# Swapping residues in a nanobody against a streptococcal EIIA protein

The target is the EIIA component of a Streptococcus PTS system.

Target sequence: MVTDLYQYVSNQNFNNRQEVYGYLASQIDSQTLSQQEIESKFLEREAMGNIEIAQGVVLPHFEGAINRNKIIIIKPKHTIVDWSDTIVQVDLVIALMLTNGSDKSEVIDFVKNLASDDFIEKLKHKN

Starting nanobody, numbered sequentially along the chain: QLQLQESGPGLVKPSETLSLTCTVSGGSSNFDNSFVGWIRQPPGKGLEWIGHIFNQILTDYEPSLENRVTISVDTSKNQFSLKLSSVTAADTAVYYCARHSLVTGSEHRGQGTLVTVSS

Structure prediction before any mutation:
Amino acid sequence: MVTDLYQYVSNQNFNNRQEVYGYLASQIDSQTLSQQEIESKFLEREAMGNIEIAQGVVLPHFEGAINRNKIIIIKPKHTIVDWSDTIVQVDLVIALMLTNGSDKSEVIDFVKNLASDDFIEKLKHKN
Amino acid sequence: QLQLQESGPGLVKPSETLSLTCTVSGGSSNFDNSFVGWIRQPPGKGLEWIGHIFNQILTDYEPSLENRVTISVDTSKNQFSLKLSSVTAADTAVYYCARHSLVTGSEHRGQGTLVTVSS
Repeated sequence: MVTDLYQYVSNQNFNNRQEVYGYLASQIDSQTLSQQEIESKFLEREAMGNIEIAQGVVLPHFEGAINRNKIIIIKPKHTIVDWSDTIVQVDLVIALMLTNGSDKSEVIDFVKNLASDDFIEKLKHKN
Repeated sequence: QLQLQESGPGLVKPSETLSLTCTVSGGSSNFDNSFVGWIRQPPGKGLEWIGHIFNQILTDYEPSLENRVTISVDTSKNQFSLKLSSVTAADTAVYYCARHSLVTGSEHRGQGTLVTVSS
């Protein structure tokens, strides 16, 4: 089944990382993972290494037993402060939720574009 | 000060598997938000991209090699590897490991190691 890969979220308030991860978990379905388990996958990835790819821009990601690949771009209404002990403010969330063993060529192309400051700036202003 | 060093056998028999390791040293968070991978240069030819992996999760291979190539990362050893199966003389090349940071845009490449496929 082919589904829409991208979701853009703007003009919503998130007070902290937990609210962002809870929202992201609510946007994807799994036959085997609960919402809490999906939230834990994001936290497990952060424990493995830094997800900040530019000042105020984070790339939470995981691969798991979810129904489809999804890229969710969140431009929060207000800067999220104190995301973690090491990430003090977040202005843009780029989340990659990836299905085990699927073709990820389109996701790879998207990630390559994140090396461009112009591309990131366009994401900050997309509706 | 980030350094990449290839290691592995320089001679591989036809039909066998070419196996190389790249050791990354001198940096911190060496695999975070980075593509790591392999390129090669056959004798008398230009550089050929083999493939890379981003953050241990997104793997991309040259389509003509896709059925024979595996790239793996071992973060505990600060290493990543190349396995290329069913080699022929056409796989003789200087093999380079490489790293590209998504964050800084910096690129690093090893010194290269010659692998000869021969009986």

Every structure and effect described here rests on a computed prediction of the interface, not on measurement.

1. The first mutant changes the binder's isoleucine 57 to arginine, and its predicted affinity is greatly diminished versus the starting design. Ile57, in the CDR2 loop, rests against the target's His61, Glu63 and Leu98. With arginine there, the binder has no reliable placement on the target. Glu63 might seem a good partner for a positive charge, but the site probably suits a compact, nonpolar side chain better. Ile57 stays.

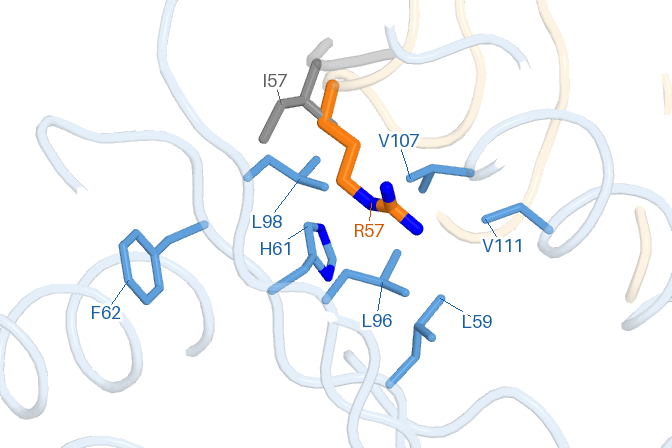
Isoleucine 57 to arginine, overlaid on the earlier pose, with the old side chain in gray, the new one in orange and target residues, including His61 and Leu98, in blue. Here and below, any dashes link polar atoms that lie close in one sampled model; the text follows the consensus of the predictions, so the two can differ.

2. Applied together, leucine 102 to tryptophan and valine 103 to leucine are predicted to be very detrimental to binding. Both sit in the binder's CDR3, where Leu102 touches the target's Leu114 and Ala115, and Val103 touches its Ile53. The mutant's contacts are too uncertain to read. Both replacements are hydrophobic but larger, so crowding is a plausible cause, though neither swap can be blamed individually. Both are dropped.

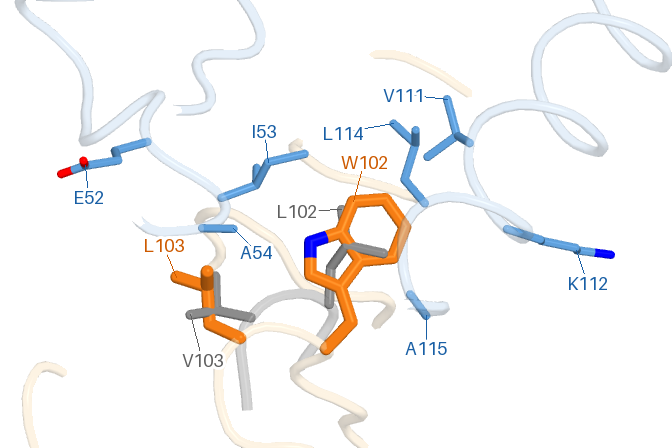
Leucine 102 to tryptophan and valine 103 to leucine, overlaid on the earlier pose beside the target's Ile53, Leu114 and Ala115.

3. For the phenylalanine 54 to valine mutant, computed affinity falls far below that of the best design so far. The binder's Phe54, in CDR2, contacts both Leu59 in a target loop and Val111 in a target helix. No dependable arrangement emerges with valine, which is also nonpolar but may be too short to fill the space between them. Phe54 is kept.

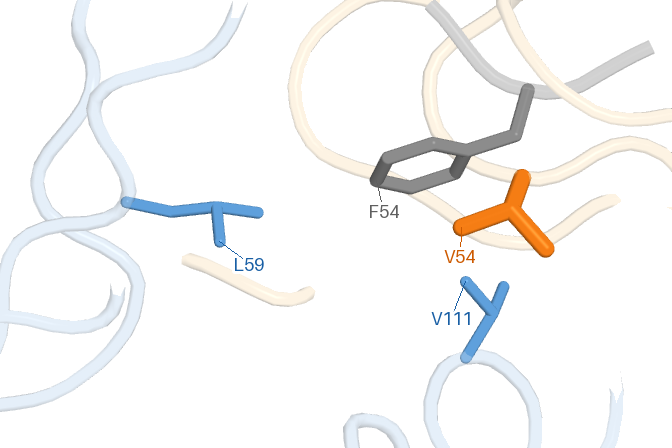
Phenylalanine 54 to valine, with the target's Leu59 and Val111.

4. In silico, swapping phenylalanine 35 to aspartate makes affinity decline steeply. The ring of the binder's Phe35, in CDR1, lies against the target's Val111 and Lys112. Aspartate could in principle pair with that lysine, but the mutant finds no clear position on the target. The likely cost is trading a broad nonpolar surface for a small charged group that prefers water, and the swap is set aside.

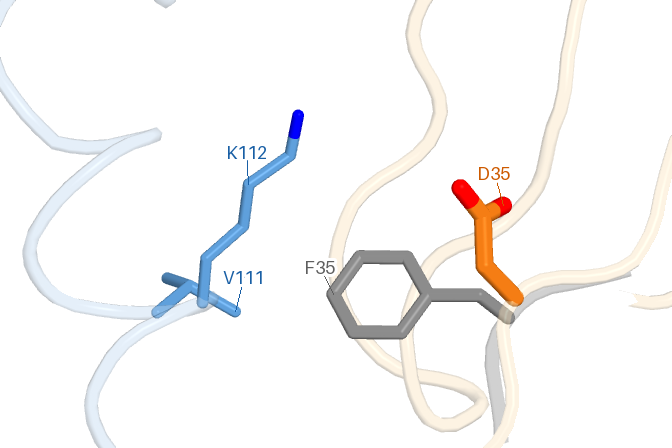
Phenylalanine 35 to aspartate, with the target's Val111 and Lys112.

5. Versus the best design so far, the leucine 102 to aspartate mutant is predicted to be a much weaker binder. The target's Leu114 and Ala115 give the binder's Leu102 a nonpolar patch to sit on, and neither side chain can compensate a buried carboxylate. The mutant's geometry is uncertain. Taken with the tryptophan in mutant 2, this suggests a preference for a medium-sized hydrophobic residue, and Leu102 remains.

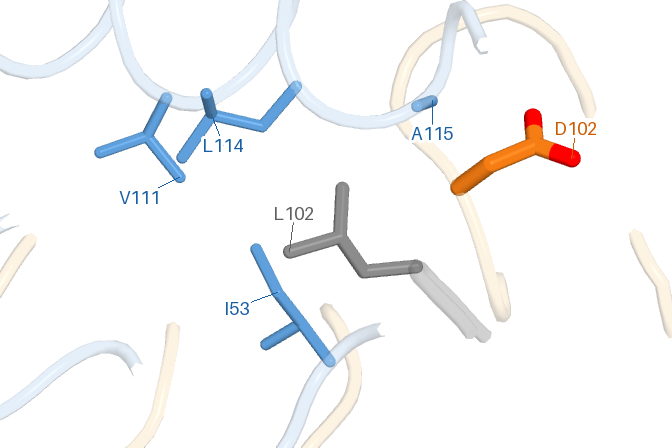
Leucine 102 to aspartate, overlaid on the earlier pose near the target's Val111, Leu114 and Ala115.

6. When asparagine 33 to tyrosine is introduced, the modelled complex is far weaker. The binder's Asn33, in CDR1, hydrogen bonds to the backbone of the target's Asn50 and Glu52 and touches its Ile53. Bonds to a backbone demand a polar group at just the right distance and angle, which tyrosine's long, rigid side chain probably cannot supply here. No trustworthy structure is available to check this. Asn33 is retained.

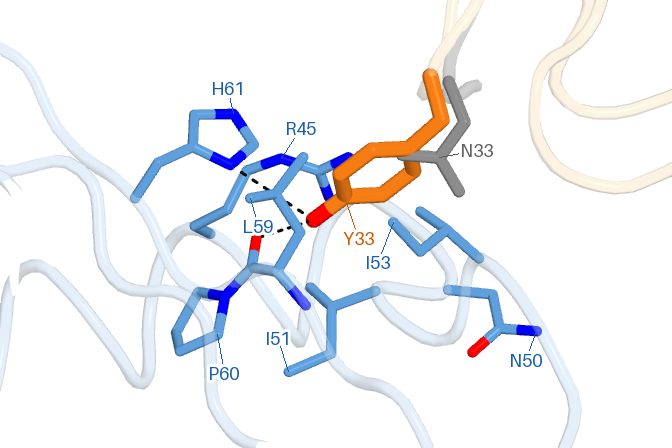
Asparagine 33 to tyrosine, with target residues including Asn50, Ile51, Ile53 and His61.

7. With phenylalanine 54 to leucine and aspartate 60 to serine, predicted affinity is sharply diminished versus the best design so far. The binder's Asp60, in CDR2, touches the target's Ile108 and forms a salt bridge with its Lys112. Serine gives up that charge, while leucine removes the ring that meets the target's Leu59 and Val111. The mutant cannot be placed with confidence, and either loss could be responsible. Neither swap is kept.

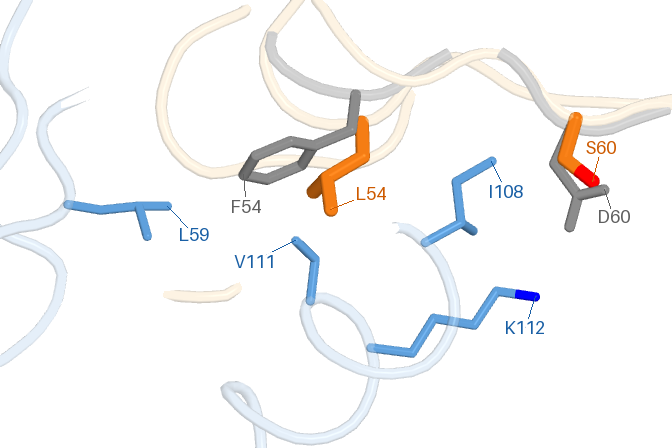
Phenylalanine 54 to leucine and aspartate 60 to serine, overlaid on the earlier pose with the target's Leu59, Ile108, Val111 and Lys112.

8. Applied to this binder, asparagine 33 to tryptophan with aspartate 60 to phenylalanine is predicted to harm binding severely. Two small polar residues become bulky aromatics, removing the amide that bonds to the target's loop backbone and the charge that pairs with its Lys112. No credible new contacts can be assigned. Extra hydrophobic bulk seems a poor substitute for matched polar groups, although the two effects cannot be separated. The starting design is still the best so far.

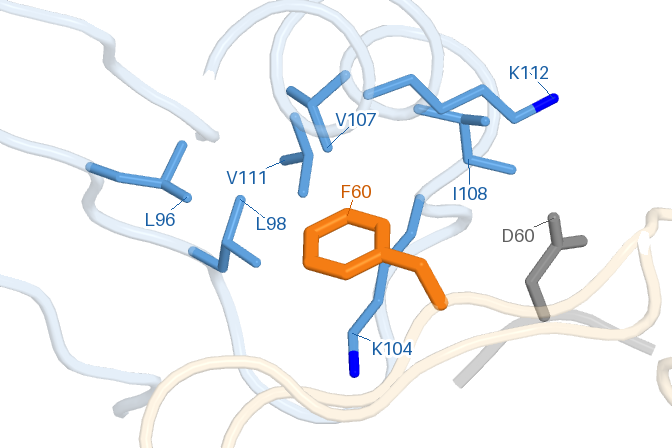
Aspartate 60 to phenylalanine, with target residues including Ile108, Val111 and Lys112.

9. For the histidine 100 to phenylalanine mutant, predicted affinity rises relative to the best design so far. The binder's His100, in CDR3, makes no consistent contact with the target, whereas Phe100 settles against the target's Ala115. Elsewhere, the binder's Phe35 and Leu102 gain contacts with the target's Ile108 and Val111, respectively, while its Asp60 loses the salt bridge to the target's Lys112. Alanine's small methyl group leaves room for a ring, and the added nonpolar packing plausibly outweighs the lost charge pair. Phe100 is carried forward.

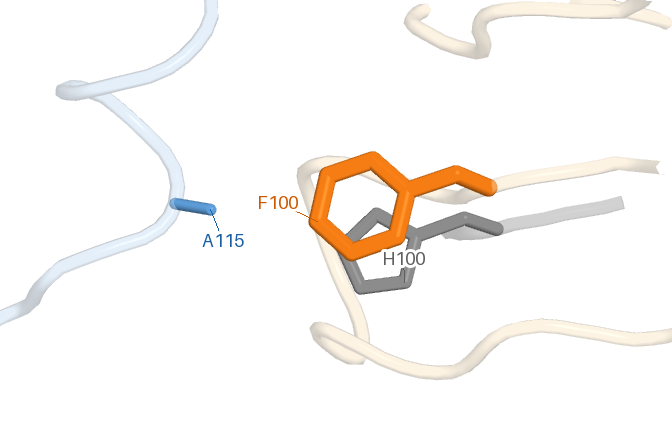
Histidine 100 to phenylalanine, with the target's Ala115.

10. In silico, serine 34 to valine together with glycine 105 to lysine improves affinity over the best design so far. Binder position 34, in CDR1, has no lasting target contact before or after. In CDR3, Gly105 has none either, but Lys105 reaches the target's Ala115 and forms a salt bridge with its Asp117. The bridge from the binder's Asp60 also returns, while Phe35 and Leu102 give up their newly gained contacts and the binder's Asn55 loses some packing against the target's His61. Lysine offers the more visible explanation, but this pair alone cannot assign the credit. Both swaps are carried forward.

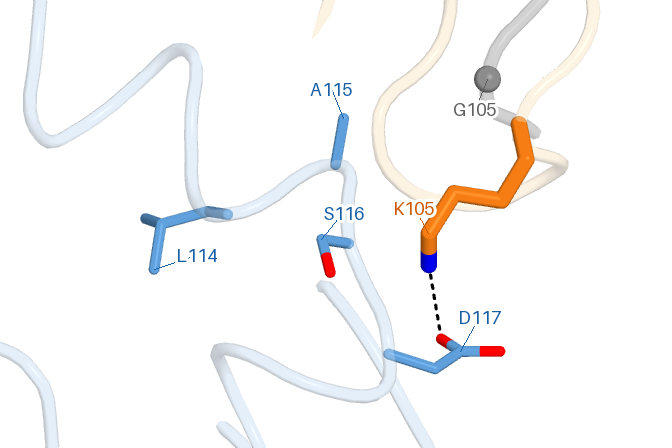
Glycine 105 to lysine, with the target's Leu114, Ala115, Ser116 and Asp117.

11. Versus the best design so far, the phenylalanine 54 to isoleucine mutant is expected to be the weaker binder. The binder's Ile54 still touches the target's Val111 but no longer reaches its Leu59. This fits the earlier valine and leucine mutants: a smaller aliphatic side chain apparently cannot span the two target residues as the ring does. Phe54 stays.

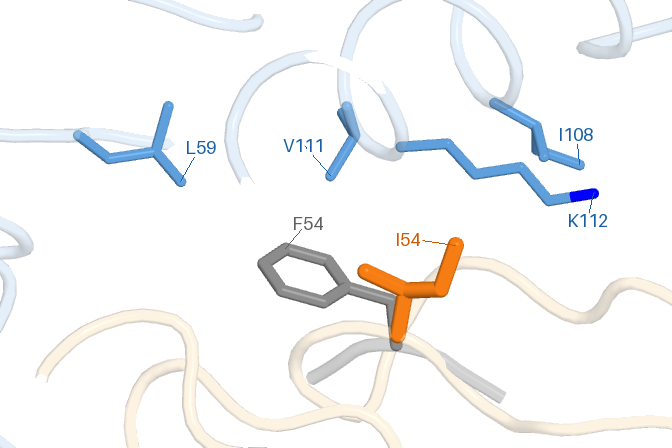
Phenylalanine 54 to isoleucine, with the target's Leu59, Ile108, Val111 and Lys112.

12. When lysine 105 to isoleucine is introduced, the predicted complex is much weaker. The binder's Lys105 offers both a hydrocarbon stem that can lie against the target's Ala115 and a charged tip for its Asp117. Isoleucine offers only hydrocarbon, and the mutant's position on the target becomes unclear. The charge, the reach or both probably matter, and Lys105 is retained.

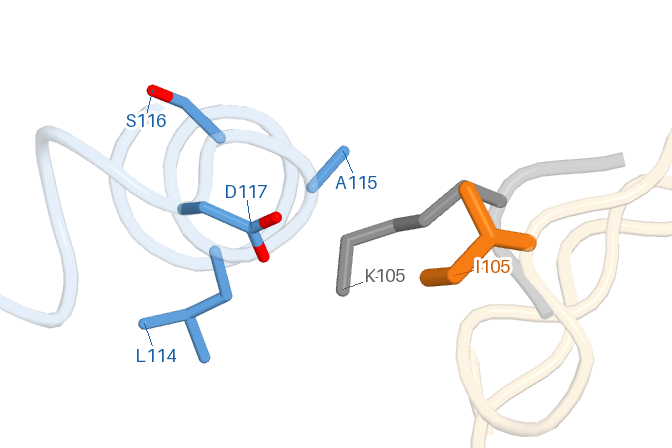
Lysine 105 to isoleucine, overlaid on the earlier pose near the target's Ala115 and Asp117.

13. With aspartate 60 to glutamate, computed affinity is improved over the best design so far. The binder's Glu60 keeps both the contact with the target's Ile108 and the salt bridge to its Lys112. It also comes near the target's Asp109, a like charge that would ordinarily be unfavorable. The extra methylene may allow a more comfortable salt bridge, but the contacts themselves do not explain the gain. Glu60 is carried forward.

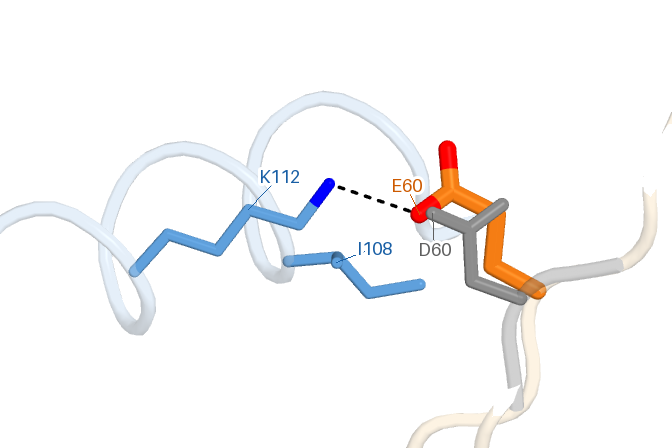
Aspartate 60 to glutamate, with the target's Ile108 and Lys112.

14. Applied together, asparagine 33 to phenylalanine and valine 103 to glutamate are predicted to be strongly detrimental to binding. The binder's Phe33 touches the target's Asn50, Ile51, Ile53, Leu59 and His61, but lacks asparagine's hydrogen bond to the Asn50 backbone. The binder's Glu103 loses valine's contact with the target's Ile53 and only grazes its Asn50 and Glu52. The binder's Phe54 also parts from the target's Leu59, perhaps displaced by the new ring. A side chain can thus touch more of the target in a design that fares worse, though either swap could be responsible here. Both are discarded.

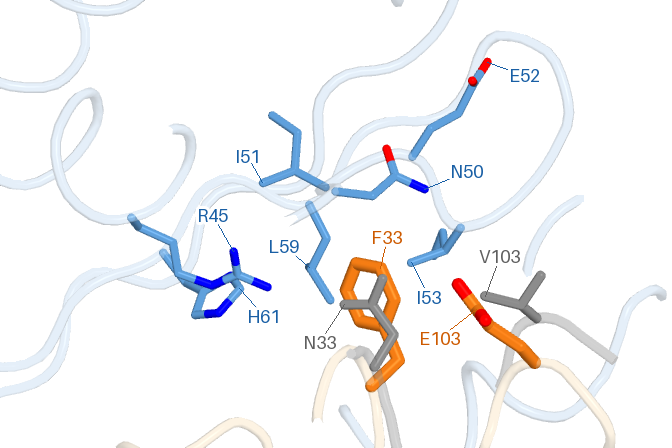
Asparagine 33 to phenylalanine and valine 103 to glutamate, with target residues including Asn50, Glu52, Ile53 and Leu59.

15. For the lysine 105 to glycine mutant, modelled affinity falls far below that of the best design so far. Glycine loses lysine's contacts with the target's Ala115 and Asp117, and a regained contact between the binder's Leu102 and the target's Val111 does not make up for them. Because the binder's Val34 remains in place, this reversal isolates Lys105 as an important contributor, while the value of Val34 is still unknown. Lys105 stays.

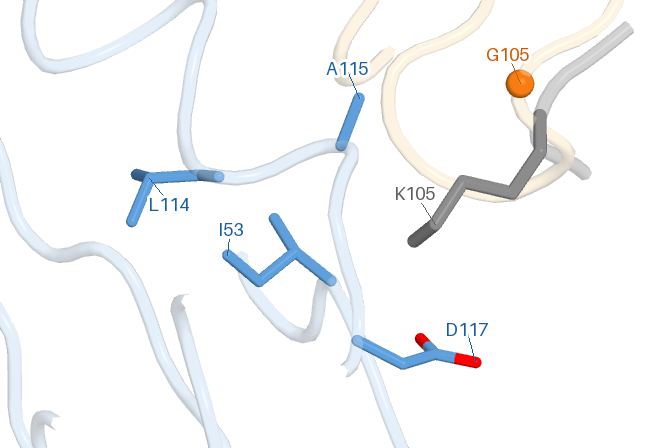
Lysine 105 to glycine, with the target's Ile53, Leu114, Ala115 and Asp117.

The best design overall carries serine 34 to valine, aspartate 60 to glutamate, histidine 100 to phenylalanine and glycine 105 to lysine. It is predicted to bind far better than the starting design, and its interface is modelled with confidence.

Final sequence: QLQLQESGPGLVKPSETLSLTCTVSGGSSNFDNVFVGWIRQPPGKGLEWIGHIFNQILTEYEPSLENRVTISVDTSKNQFSLKLSSVTAADTAVYYCARFSLVTKSEHRGQGTLVTVSS

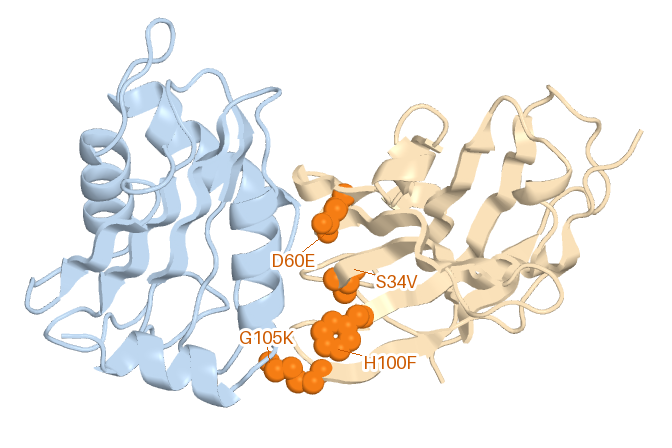
The whole final complex, with the target in pale blue, the binder in pale orange and the side chains that differ from the start as orange spheres.

The predictions favor a binder that covers the target's nonpolar surface with well-fitted hydrophobic side chains. That means phenylalanine at binder position 54 to span the target's Leu59 and Val111, phenylalanine at 35 against its Val111 and Lys112, and phenylalanine at 100 with leucine at 102 around its Ala115. Isoleucine at binder position 57 suits the target's His61 and Leu98. The binder's Asp32, Asn55, Leu58 and Val103 also contact the target, but none is swapped on its own, so their preferences remain open.

Around this packing, the predictions favor specific polar partners on the binder: asparagine at 33 for the backbone of the target's Asn50, glutamate at 60 for its Lys112, and lysine at 105 for its Asp117. They disfavor aspartate at binder positions 35 and 102, arginine at 57, smaller aliphatic residues at 54, aromatic rings at 33, and removal of the long, positively charged side chain at 105.